A tryptophan in a loop is the most distinctive residue of this site: broad, flat and largely nonpolar, it gives a binder an obvious surface to cover. It belongs to an IclR family transcriptional regulator from an unclassified Novosphingobium, one of a family of bacterial proteins that bind DNA and control genes. Every structure and every outcome here is computed by a model, not measured at the bench.

Target sequence: MEKGVPIRSITRSIAALKAINRHGSLSMMEIAKSAEVPYPTACRIVQTLLYEGLIEQEPARKRYRPTALVQTLATGFQHDDELVRIARPHIVALTARVGWPVSIAIRVGREMMLRDSTHANSSLTFEHYYPGFTLPILDSASGKVSMAFADPEEREMILRFMRV

Starting binder, an 87-residue miniprotein: MSLEKKLEKAFRVLNRQADLIRSLPPGKAPSFDLTPSGRARRVTAPGSDPPTVFFVVDDTVIRVSRNGPDGEPVDIDFDFDVDLDDD

Computed backbone of the complex, before any changes:
Amino acid sequence: MEKGVPIRSITRSIAALKAINRHGSLSMMEIAKSAEVPYPTACRIVQTLLYEGLIEQEPARKRYRPTALVQTLATGFQHDDELVRIARPHIVALTARVGWPVSIAIRVGREMMLRDSTHANSSLTFEHYYPGFTLPILDSASGKVSMAFADPEEREMILRFMRV
Amino acid sequence: MSLEKKLEKAFRVLNRQADLIRSLPPGKAPSFDLTPSGRARRVTAPGSDPPTVFFVVDDTVIRVSRNGPDGEPVDIDFDFDVDLDDD
């Protein structure tokens, strides 16, 4: 077994679960595409996720959605709301002045995570935009900006890890 | 400097620039940076609302935009001539 190589089936299963959770509902083909796996592999992953109860098939459709059991994956995470507590009054005030939504996101590992926003307080509505929402860091403008201003050593480590 | 003080400074800068941000035209518009006490970057996509303003504090990104974080793909034109002075 090669040293430092992730277990592919585990990595792919986690990717599939993340994709289903991010989109809310995906077909088997969409899951295969998002996890970058062959269709038969996606079927086996979905069967495993169904067995574990983390996803369910929608009634009368060939689409899959997360179940409430997914929430238990976060129960051990100790919530830190200092950032949101400090920032919330400021983003509300700024939105009132500029008339545009304001959001706060942080880099967590290789993801950008939305921590708070004023989108619900504006006339603009965006599907799937809520605290805890994440995107891969290089697939978001906020993530690219975060990388541009990150400490050079941290940026190099993240980029090297993503290329390997 | 504490996270609270850094965030308060960033929002003071953004609030001083609020009239400029509010006046940014919809659609195609020229680039614009917040200077000199903060970092802001124009994010433009052809044929879309041009201004997205970012302000970076450590690992935190403050985003002022009409679009959500997973909005349309954008070309990011970075200007590295401004950072948070006085830290």

The tryptophan is the target's Trp100. Beside it runs a target helix with a nonpolar face (Leu83, Ile86, Ala87, Ile91, Leu94), then a strand from Val102 to Arg107, and a second helix carrying Ala141, Val145 and Phe149. The binder lays its first helix, with Leu7, Phe11 and Leu14, on the first of these. Its fourth strand pairs backbone to backbone with the target strand, and its Asp59 forms a salt bridge with the target's Arg107. Each variant below is compared with the working design, which changes only when a variant is predicted to be better.

The first variant puts tyrosine in place of Val56, serine in place of Gly68, tyrosine in place of Pro69 and tryptophan in place of Val82. In the starting design, Val56 lies against the target's Phe149 and Pro69 against Tyr129, while Gly68 makes only marginal contact and Val82 none that lasts. Predicted affinity is about the same, so the working design stays. Tyr56 keeps Phe149 and adds Ser146, and Tyr69 trades Tyr129 for Phe126 and Leu135. Asp59 loses its backbone hydrogen bond with Arg107, which may offset the gains.

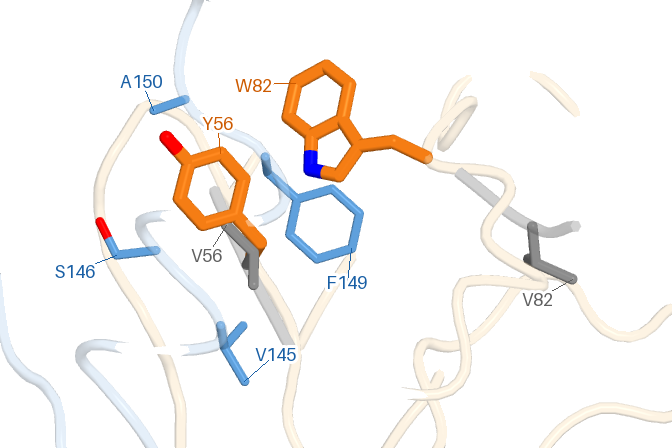
Tyrosine in place of Val56 and tryptophan in place of Val82, near the target's Val145, Ser146, Phe149 and Ala150; old side chains are gray, new ones orange and target residues blue. Dashes in these pictures mark polar contacts in a single prediction; some don't hold up in repeat predictions, and the text doesn't count them.

Next, tyrosine replaces Phe11, valine replaces Asn67 and tyrosine replaces Phe80. Phe11 sits mid-helix against the target's Ala87, His90, Ile91 and Leu94; Asn67 makes slight contact at best, and Phe80 has no steady partner. The modelled interaction gets far weaker, and the model no longer places the binder with confidence, so new contacts can't be read. Tyrosine's hydroxyl may sit poorly in such a nonpolar spot, though the three swaps come together.

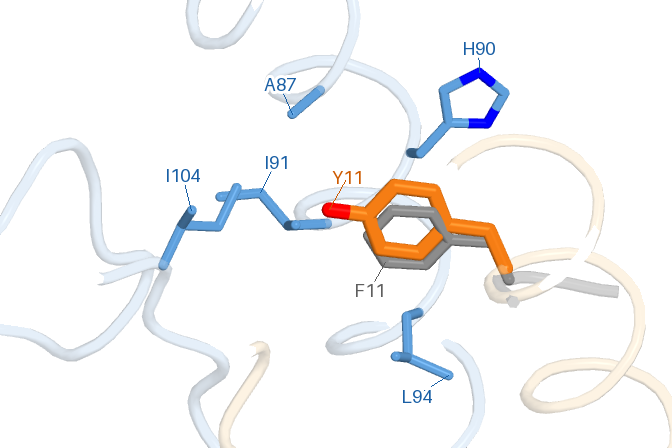
Tyrosine in place of Phe11, with the target's Ala87, His90, Ile91, Leu94 and Ile104.

Another variant has phenylalanine in place of Leu14, leucine in place of Phe54 and methionine in place of Phe78. Leu14 touches the target's Leu94; Phe54, on the third strand, covers Ala141, Ser142 and Val145; Phe78 rests on Ala148. The variant is predicted to impair binding severely. Phe14 still meets Leu94, Leu54 loses Ser142, and Met78 moves to Phe149. Leucine is smaller than phenylalanine and may cover less, but these modest changes don't account for so large a drop.

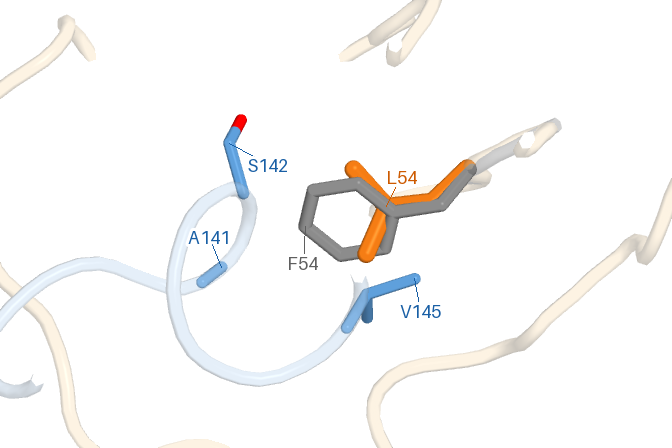
Leucine in place of Phe54, with the target's Ala141, Ser142 and Val145.

Isoleucine now takes the place of Arg66, tyrosine that of Asp70 and methionine that of Phe80. Arg66 lies on Trp100 from a binder loop, Asp70 only grazes Leu135, and Phe80 is free of the target. Predicted binding is weaker. Ile66 stays on Trp100, but the whole binder shifts: Ile21 and Val64 both leave the tryptophan, while Asp19 gains a salt bridge with the target's Arg97. Losing nonpolar cover on Trp100 probably costs more than the new charge pair returns.

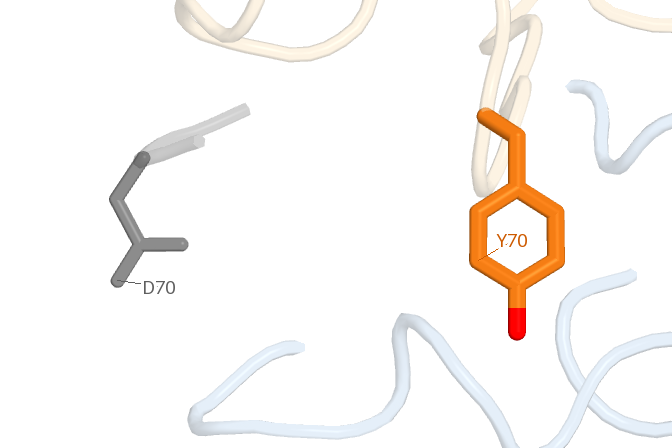
Tyrosine in place of Asp70, with the old binder laid onto the new pose; no target residue is close enough to be drawn.

The following variant carries tyrosine in place of Leu7, methionine in place of Phe54, glutamine in place of Arg63 and leucine in place of Phe78. Leu7 touches Leu83 and Ile86, Phe54 holds its three partners on the second helix, Arg63 pairs with Ser103 through the backbone, and Phe78 meets Ala148. This is predicted to weaken binding. Met54 and Gln63 keep the old contacts, but Tyr7 loses Ile86, Leu78 loses Ala148, and nearby Leu3 leaves Leu83. A polar hydroxyl at position 7 is perhaps unwelcome among the target's aliphatic side chains.

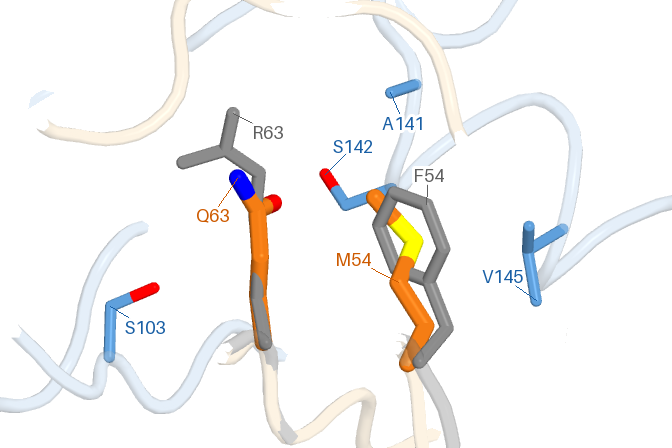
Methionine in place of Phe54 and glutamine in place of Arg63, with the target's Ser103, Ala141, Ser142 and Val145.

Arginine in place of Leu3, isoleucine in place of Phe11 and valine in place of Thr60 come next. Leu3 touches Leu83, Phe11 has its four helix partners, and Thr60, on the fourth strand, reaches Leu83 and Ile106. Predicted affinity is lower. Arg3 ends up near the target's Arg115, a like charge; Ile11 keeps Ala87 and His90 but not Ile91 or Leu94; Val60 makes only marginal contact. Ile11, smaller than phenylalanine, likely leaves part of the helix uncovered.

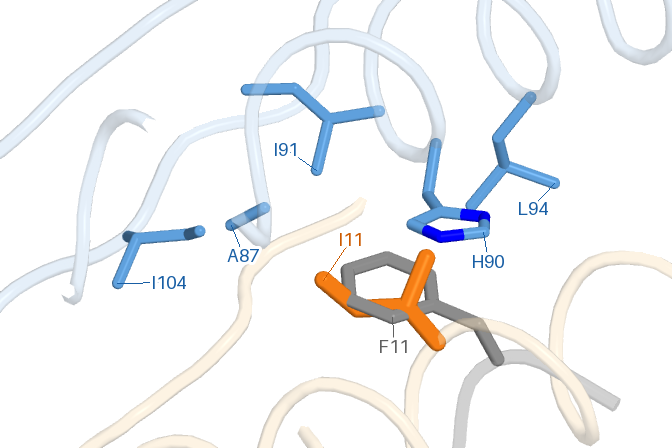
Isoleucine in place of Phe11, with the target's Ala87, His90, Ile91, Leu94 and Ile104.

Position 11 now receives tryptophan, alongside tyrosine in place of Phe54 and lysine in place of Arg63. The old residues are those of the working design, with the contacts already described. The modelled interaction gets weaker. Trp11 gives up Ala87 but gains Ile104, Tyr54 holds all three partners, and Lys63 keeps the backbone pairing. Elsewhere Leu3 loses Leu83 and Leu7 loses Ile86. The larger tryptophan may crowd the helix away from those neighbors.

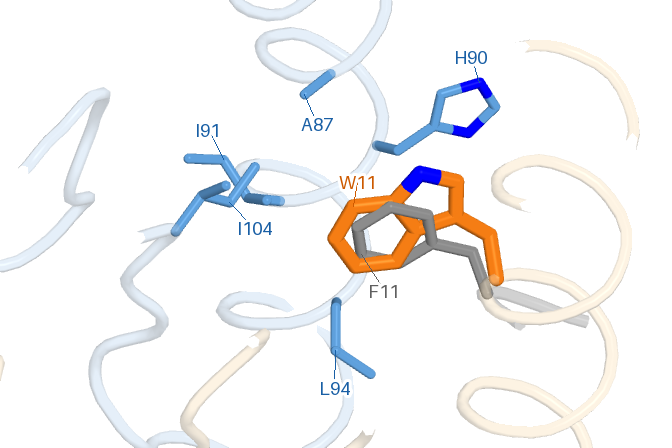
Tryptophan in place of Phe11, with the target's Ala87, His90, Ile91, Leu94 and Ile104.

A further variant has isoleucine in place of Leu7, glutamate in place of Arg22 and tyrosine in place of Asn67. Leu7 covers Leu83 and Ile86, while Arg22 and Asn67 make only fleeting contact with the target. The combination is predicted to weaken binding greatly, and no reliable placement of the binder remains. With no trustworthy contacts to compare, the cause stays open, and none of the three swaps can be singled out.

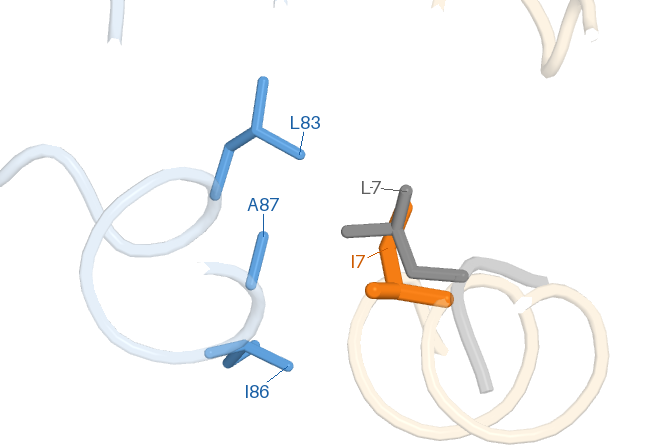
Isoleucine in place of Leu7, with the target's Leu83, Ile86 and Ala87.

Four swaps follow: alanine in place of Asp33, histidine in place of Arg63, isoleucine in place of Val64 and aspartate in place of Pro73. Asp33 and Pro73 have no steady partner, Arg63 pairs with Ser103 through the backbone, and Val64 covers Trp100 and Val102. Predicted binding is stronger, and all four swaps pass into the working design. Ala33 now meets Val145 and Phe149, His63 keeps the backbone pairing, and Ile64 adds Leu94 to its old partners. Removing a charge beside nonpolar residues and enlarging a nonpolar side chain both plausibly help, but the swaps aren't separated.

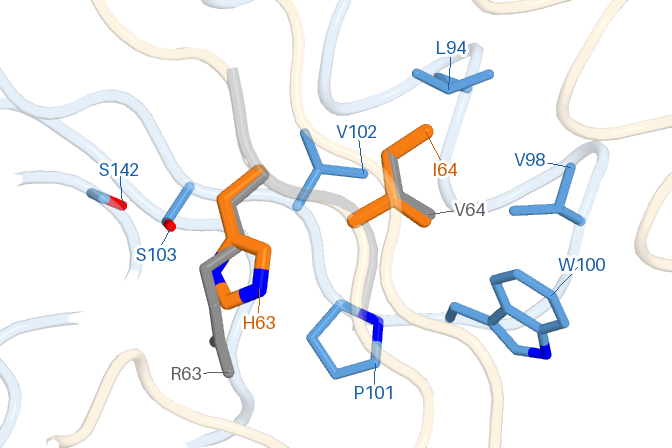
Isoleucine in place of Val64 and histidine in place of Arg63, with the target's Leu94, Val98, Trp100, Pro101, Val102, Ser103 and Ser142.

On this new background, serine replaces Phe11, tyrosine replaces Leu14 and tryptophan replaces Val56. Phe11 still covers Ala87, His90, Ile91 and Leu94, Leu14 touches Leu94, and Val56 touches Phe149. The variant is predicted to impair binding by a wide margin, and the binder's position becomes uncertain. Serine is small and polar, so it probably can't replace the nonpolar cover of Phe11; the other two swaps may contribute.

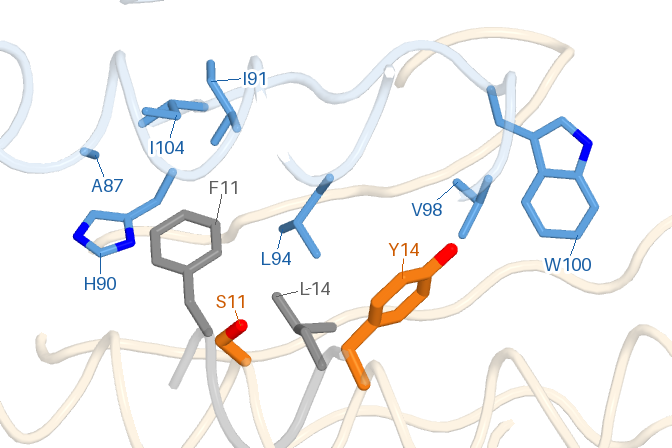
Serine in place of Phe11 and tyrosine in place of Leu14, with the target's Ala87, His90, Ile91, Leu94, Val98, Trp100 and Ile104.

Polar residues arrive together: glutamine in place of Ala18, Arg22 and Asn67, and serine in place of Ala33. Ala18 and Arg22 lie on Val98, Ala33 on Val145 and Phe149, and Asn67 has little contact. Predicted affinity is much lower. Gln18 keeps Val98, but Gln22 hardly reaches it, Ser33 loses both partners, and Ile21 leaves Trp100. New hydrogen bonds, from the backbone of Pro69 to Ser142 and from Asp70 to Tyr129, don't compensate. Added polarity next to nonpolar residues is a likely part of the problem.

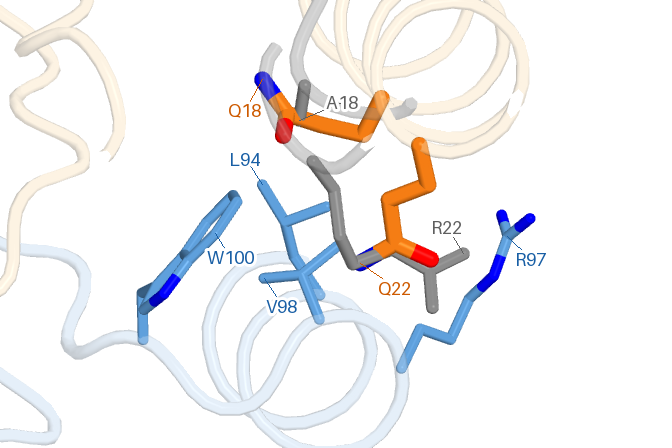
Glutamine in place of Arg22 and of Ala18, with the target's Leu94, Arg97, Val98 and Trp100.

Leucine now stands in place of Ala18, isoleucine in place of Ser31 and proline in place of Arg66. Ala18 touches Val98, Ser31 on the first strand has no steady contact, and Arg66 covers Trp100. The modelled interaction gets stronger, and these three swaps join the four already carried. Leu18 moves to Arg97, Ile31 reaches Val145 and Phe149, and Pro66 stays on Trp100. Ile31 likely helps by adding nonpolar cover where serine gave none, though its share can't be isolated.

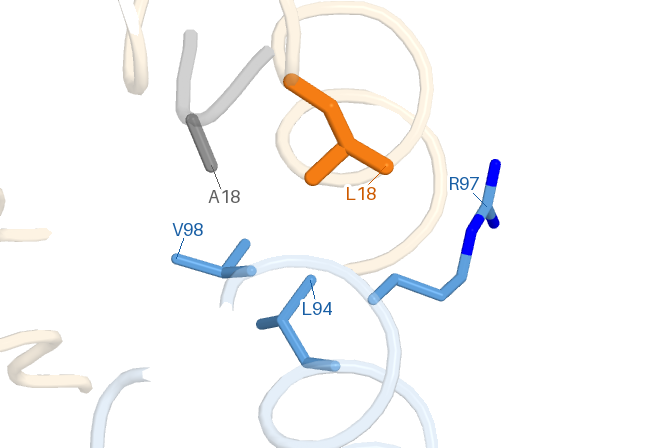
Leucine in place of Ala18, with the target's Leu94, Arg97 and Val98.

From here, phenylalanine replaces Leu7, isoleucine replaces Pro66 and alanine replaces Val82. Leu7 covers Leu83 and Ile86, Pro66 covers Trp100, and Val82 now rests on Phe149. Binding is predicted to be far weaker. Phe7 even adds Ala87, and Ile66 adds Leu124, but Ala82 loses Phe149, Leu18 leaves Arg97, and Arg22 loses its hydrogen bond to the Arg97 backbone. Alanine is probably too small to hold Phe149, yet that alone hardly explains the size of the fall.

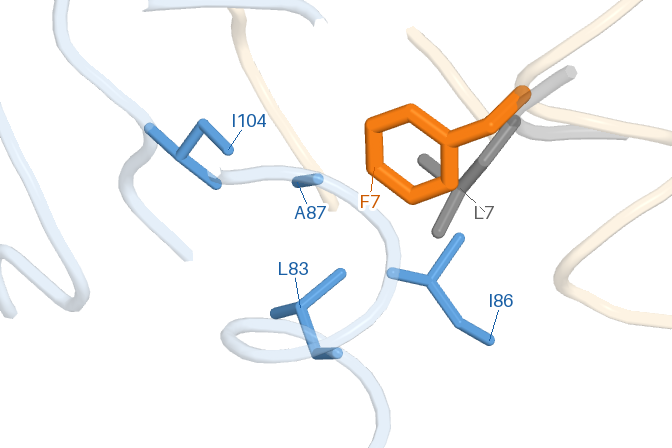
Phenylalanine in place of Leu7, with the target's Leu83, Ile86, Ala87 and Ile104.

This variant brings leucine in place of Glu8, lysine in place of Phe11, valine in place of Leu14 and glutamate in place of Asp81. Glu8 and Asp81 have only slight contact, while Phe11 and Leu14 hold the positions already described. It is predicted to weaken binding sharply. Lys11 retains only Leu94 of four partners, whereas Val14 keeps Leu94; Leu18 loses Arg97 and Phe54 loses Ser142. A charged lysine is likely a poor substitute for an aromatic ring on this nonpolar helix.

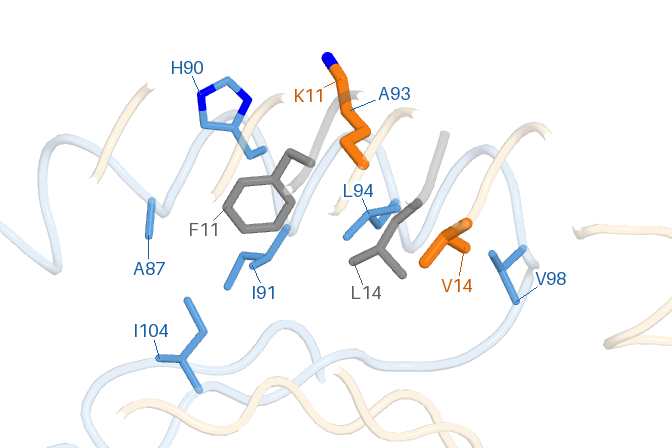
Lysine in place of Phe11 and valine in place of Leu14, with the target's Ala87, His90, Ile91, Ala93, Leu94, Val98 and Ile104.

Now alanine replaces Pro50, isoleucine replaces Thr60 and valine replaces Asn67. Pro50 is clear of the target, Thr60 touches Leu83, and Asn67 brushes His119 and Tyr129. Predicted binding barely moves, and the working design stands. Ile60 adds Ile106 while keeping Leu83, and Ile76 swaps Lys144 for Val145, but Phe78 loses its backbone hydrogen bond to Arg155. Gains and losses may roughly cancel.

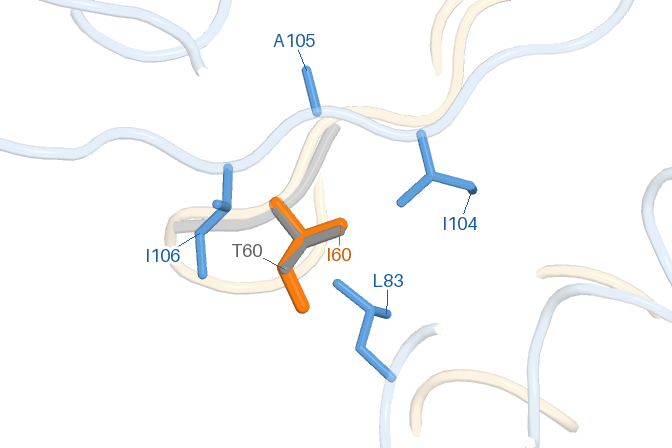
Isoleucine in place of Thr60, in the variant with alanine in place of Pro50; the target's Leu83, Ile104, Ala105 and Ile106 are drawn.

The same swaps at Thr60 and Asn67 return with aspartate in place of Thr35, a first-strand residue without steady contact. The modelled interaction is essentially unchanged in strength. Ile60 once more spans Leu83 and Ile106, and Asp35 touches nothing. Val82 leaves Phe149, and Phe78 exchanges Leu138 for Ala148 while losing its bond to Arg155. The extra nonpolar contact at position 60 is perhaps offset by these losses.

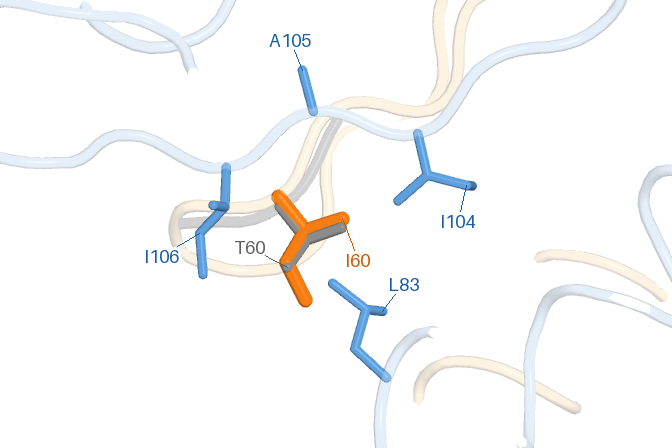
Isoleucine in place of Thr60, in the variant with aspartate in place of Thr35; the target's Leu83, Ile104, Ala105 and Ile106 are drawn.

With isoleucine at Thr60 and valine at Asn67 once more, the third swap is valine in place of Ala45, on the second strand and away from the target. The variant is predicted neither to improve nor to impair binding noticeably. Ile60 gains Ile106 as before, Val45 remains without a partner, and Phe54 loses Ser142. That loss may balance the gain.

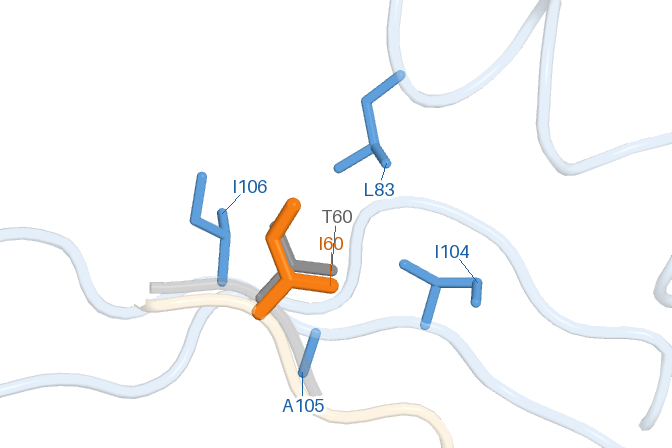
Isoleucine in place of Thr60, in the variant with valine in place of Ala45; the target's Leu83, Ile104, Ala105 and Ile106 are drawn.

One more variant combines isoleucine in place of Pro51, glutamine in place of Phe54, and tyrosine in place of both Pro66 and Pro69. Pro51 and Pro66 cover Trp100, Phe54 covers Ala141, Ser142 and Val145, and Pro69 meets Tyr129. Predicted affinity is far lower, and the binder shifts. Ile51 loses Trp100, Gln54 loses Ser142, Tyr66 keeps Trp100, and Tyr69 moves to Phe126. Polar glutamine is probably a weak stand-in for phenylalanine here, though four swaps share the result.

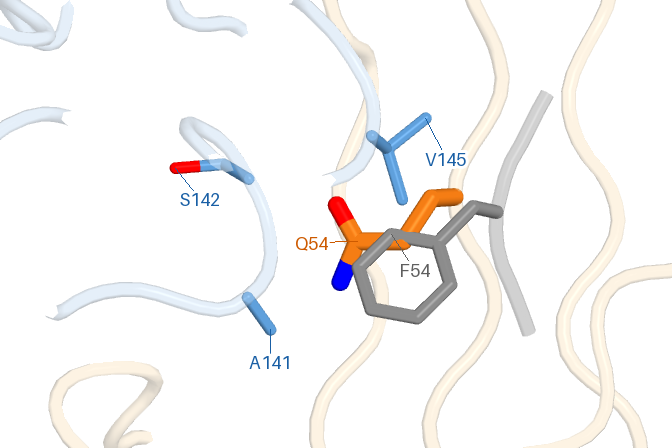
Glutamine in place of Phe54, with the target's Ala141, Ser142 and Val145.

The best design overall is therefore the working design with Leu18, Ile31, Ala33, His63, Ile64, Pro66 and Asp73, predicted to bind far more strongly than the starting one. In its final model the His63 side chain also hydrogen-bonds to Ser142, and Asp73 forms a salt bridge with Lys144.

Final binder: MSLEKKLEKAFRVLNRQLDLIRSLPPGKAPIFALTPSGRARRVTAPGSDPPTVFFVVDDTVIHISPNGPDGEDVDIDFDFDVDLDDD

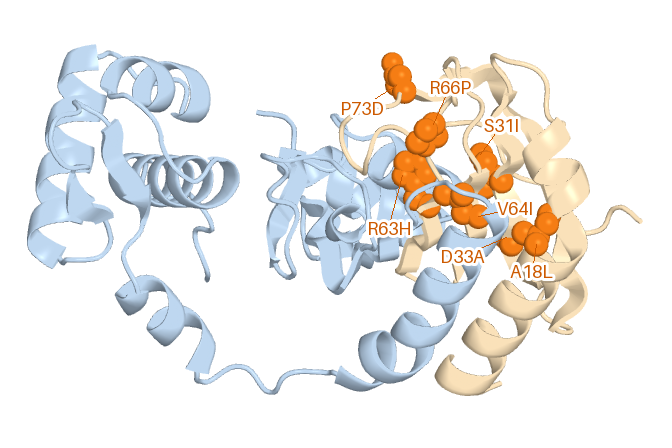
The whole final complex, target in pale blue and binder in pale orange, with the side chains that differ from the start as orange spheres.

What the predictions favor is a nonpolar binder helix on the target's first helix. Position 11 is the clearest case: tyrosine, isoleucine, tryptophan, serine and lysine all come with weaker predicted binding, so phenylalanine looks best, although every test included other swaps. Leucine is likewise favored at positions 7 and 14, and phenylalanine at 54, even where replacements keep the same contacts. Near Phe149 and Val145, isoleucine at 31 and alanine at 33 suit the nonpolar surroundings, and serine at 33 is best avoided.

Trp100 wants compact nonpolar cover: isoleucine at 64, with proline at 51 and 66. At 66, isoleucine and tyrosine also touch the tryptophan but appear only in weaker variants, so contact alone isn't enough. Leucine at 18 appears in a gain and glutamine there in a loss. The strand pairing through positions 61, 63 and 65 should be kept, along with Asp59 facing Arg107; histidine at 63 fares better in company than glutamine or lysine. Position 60 tolerates isoleucine without evident benefit. Above all, the predictions warn against polar or charged side chains on the nonpolar helix face, and against changes that let the binder shift off Trp100.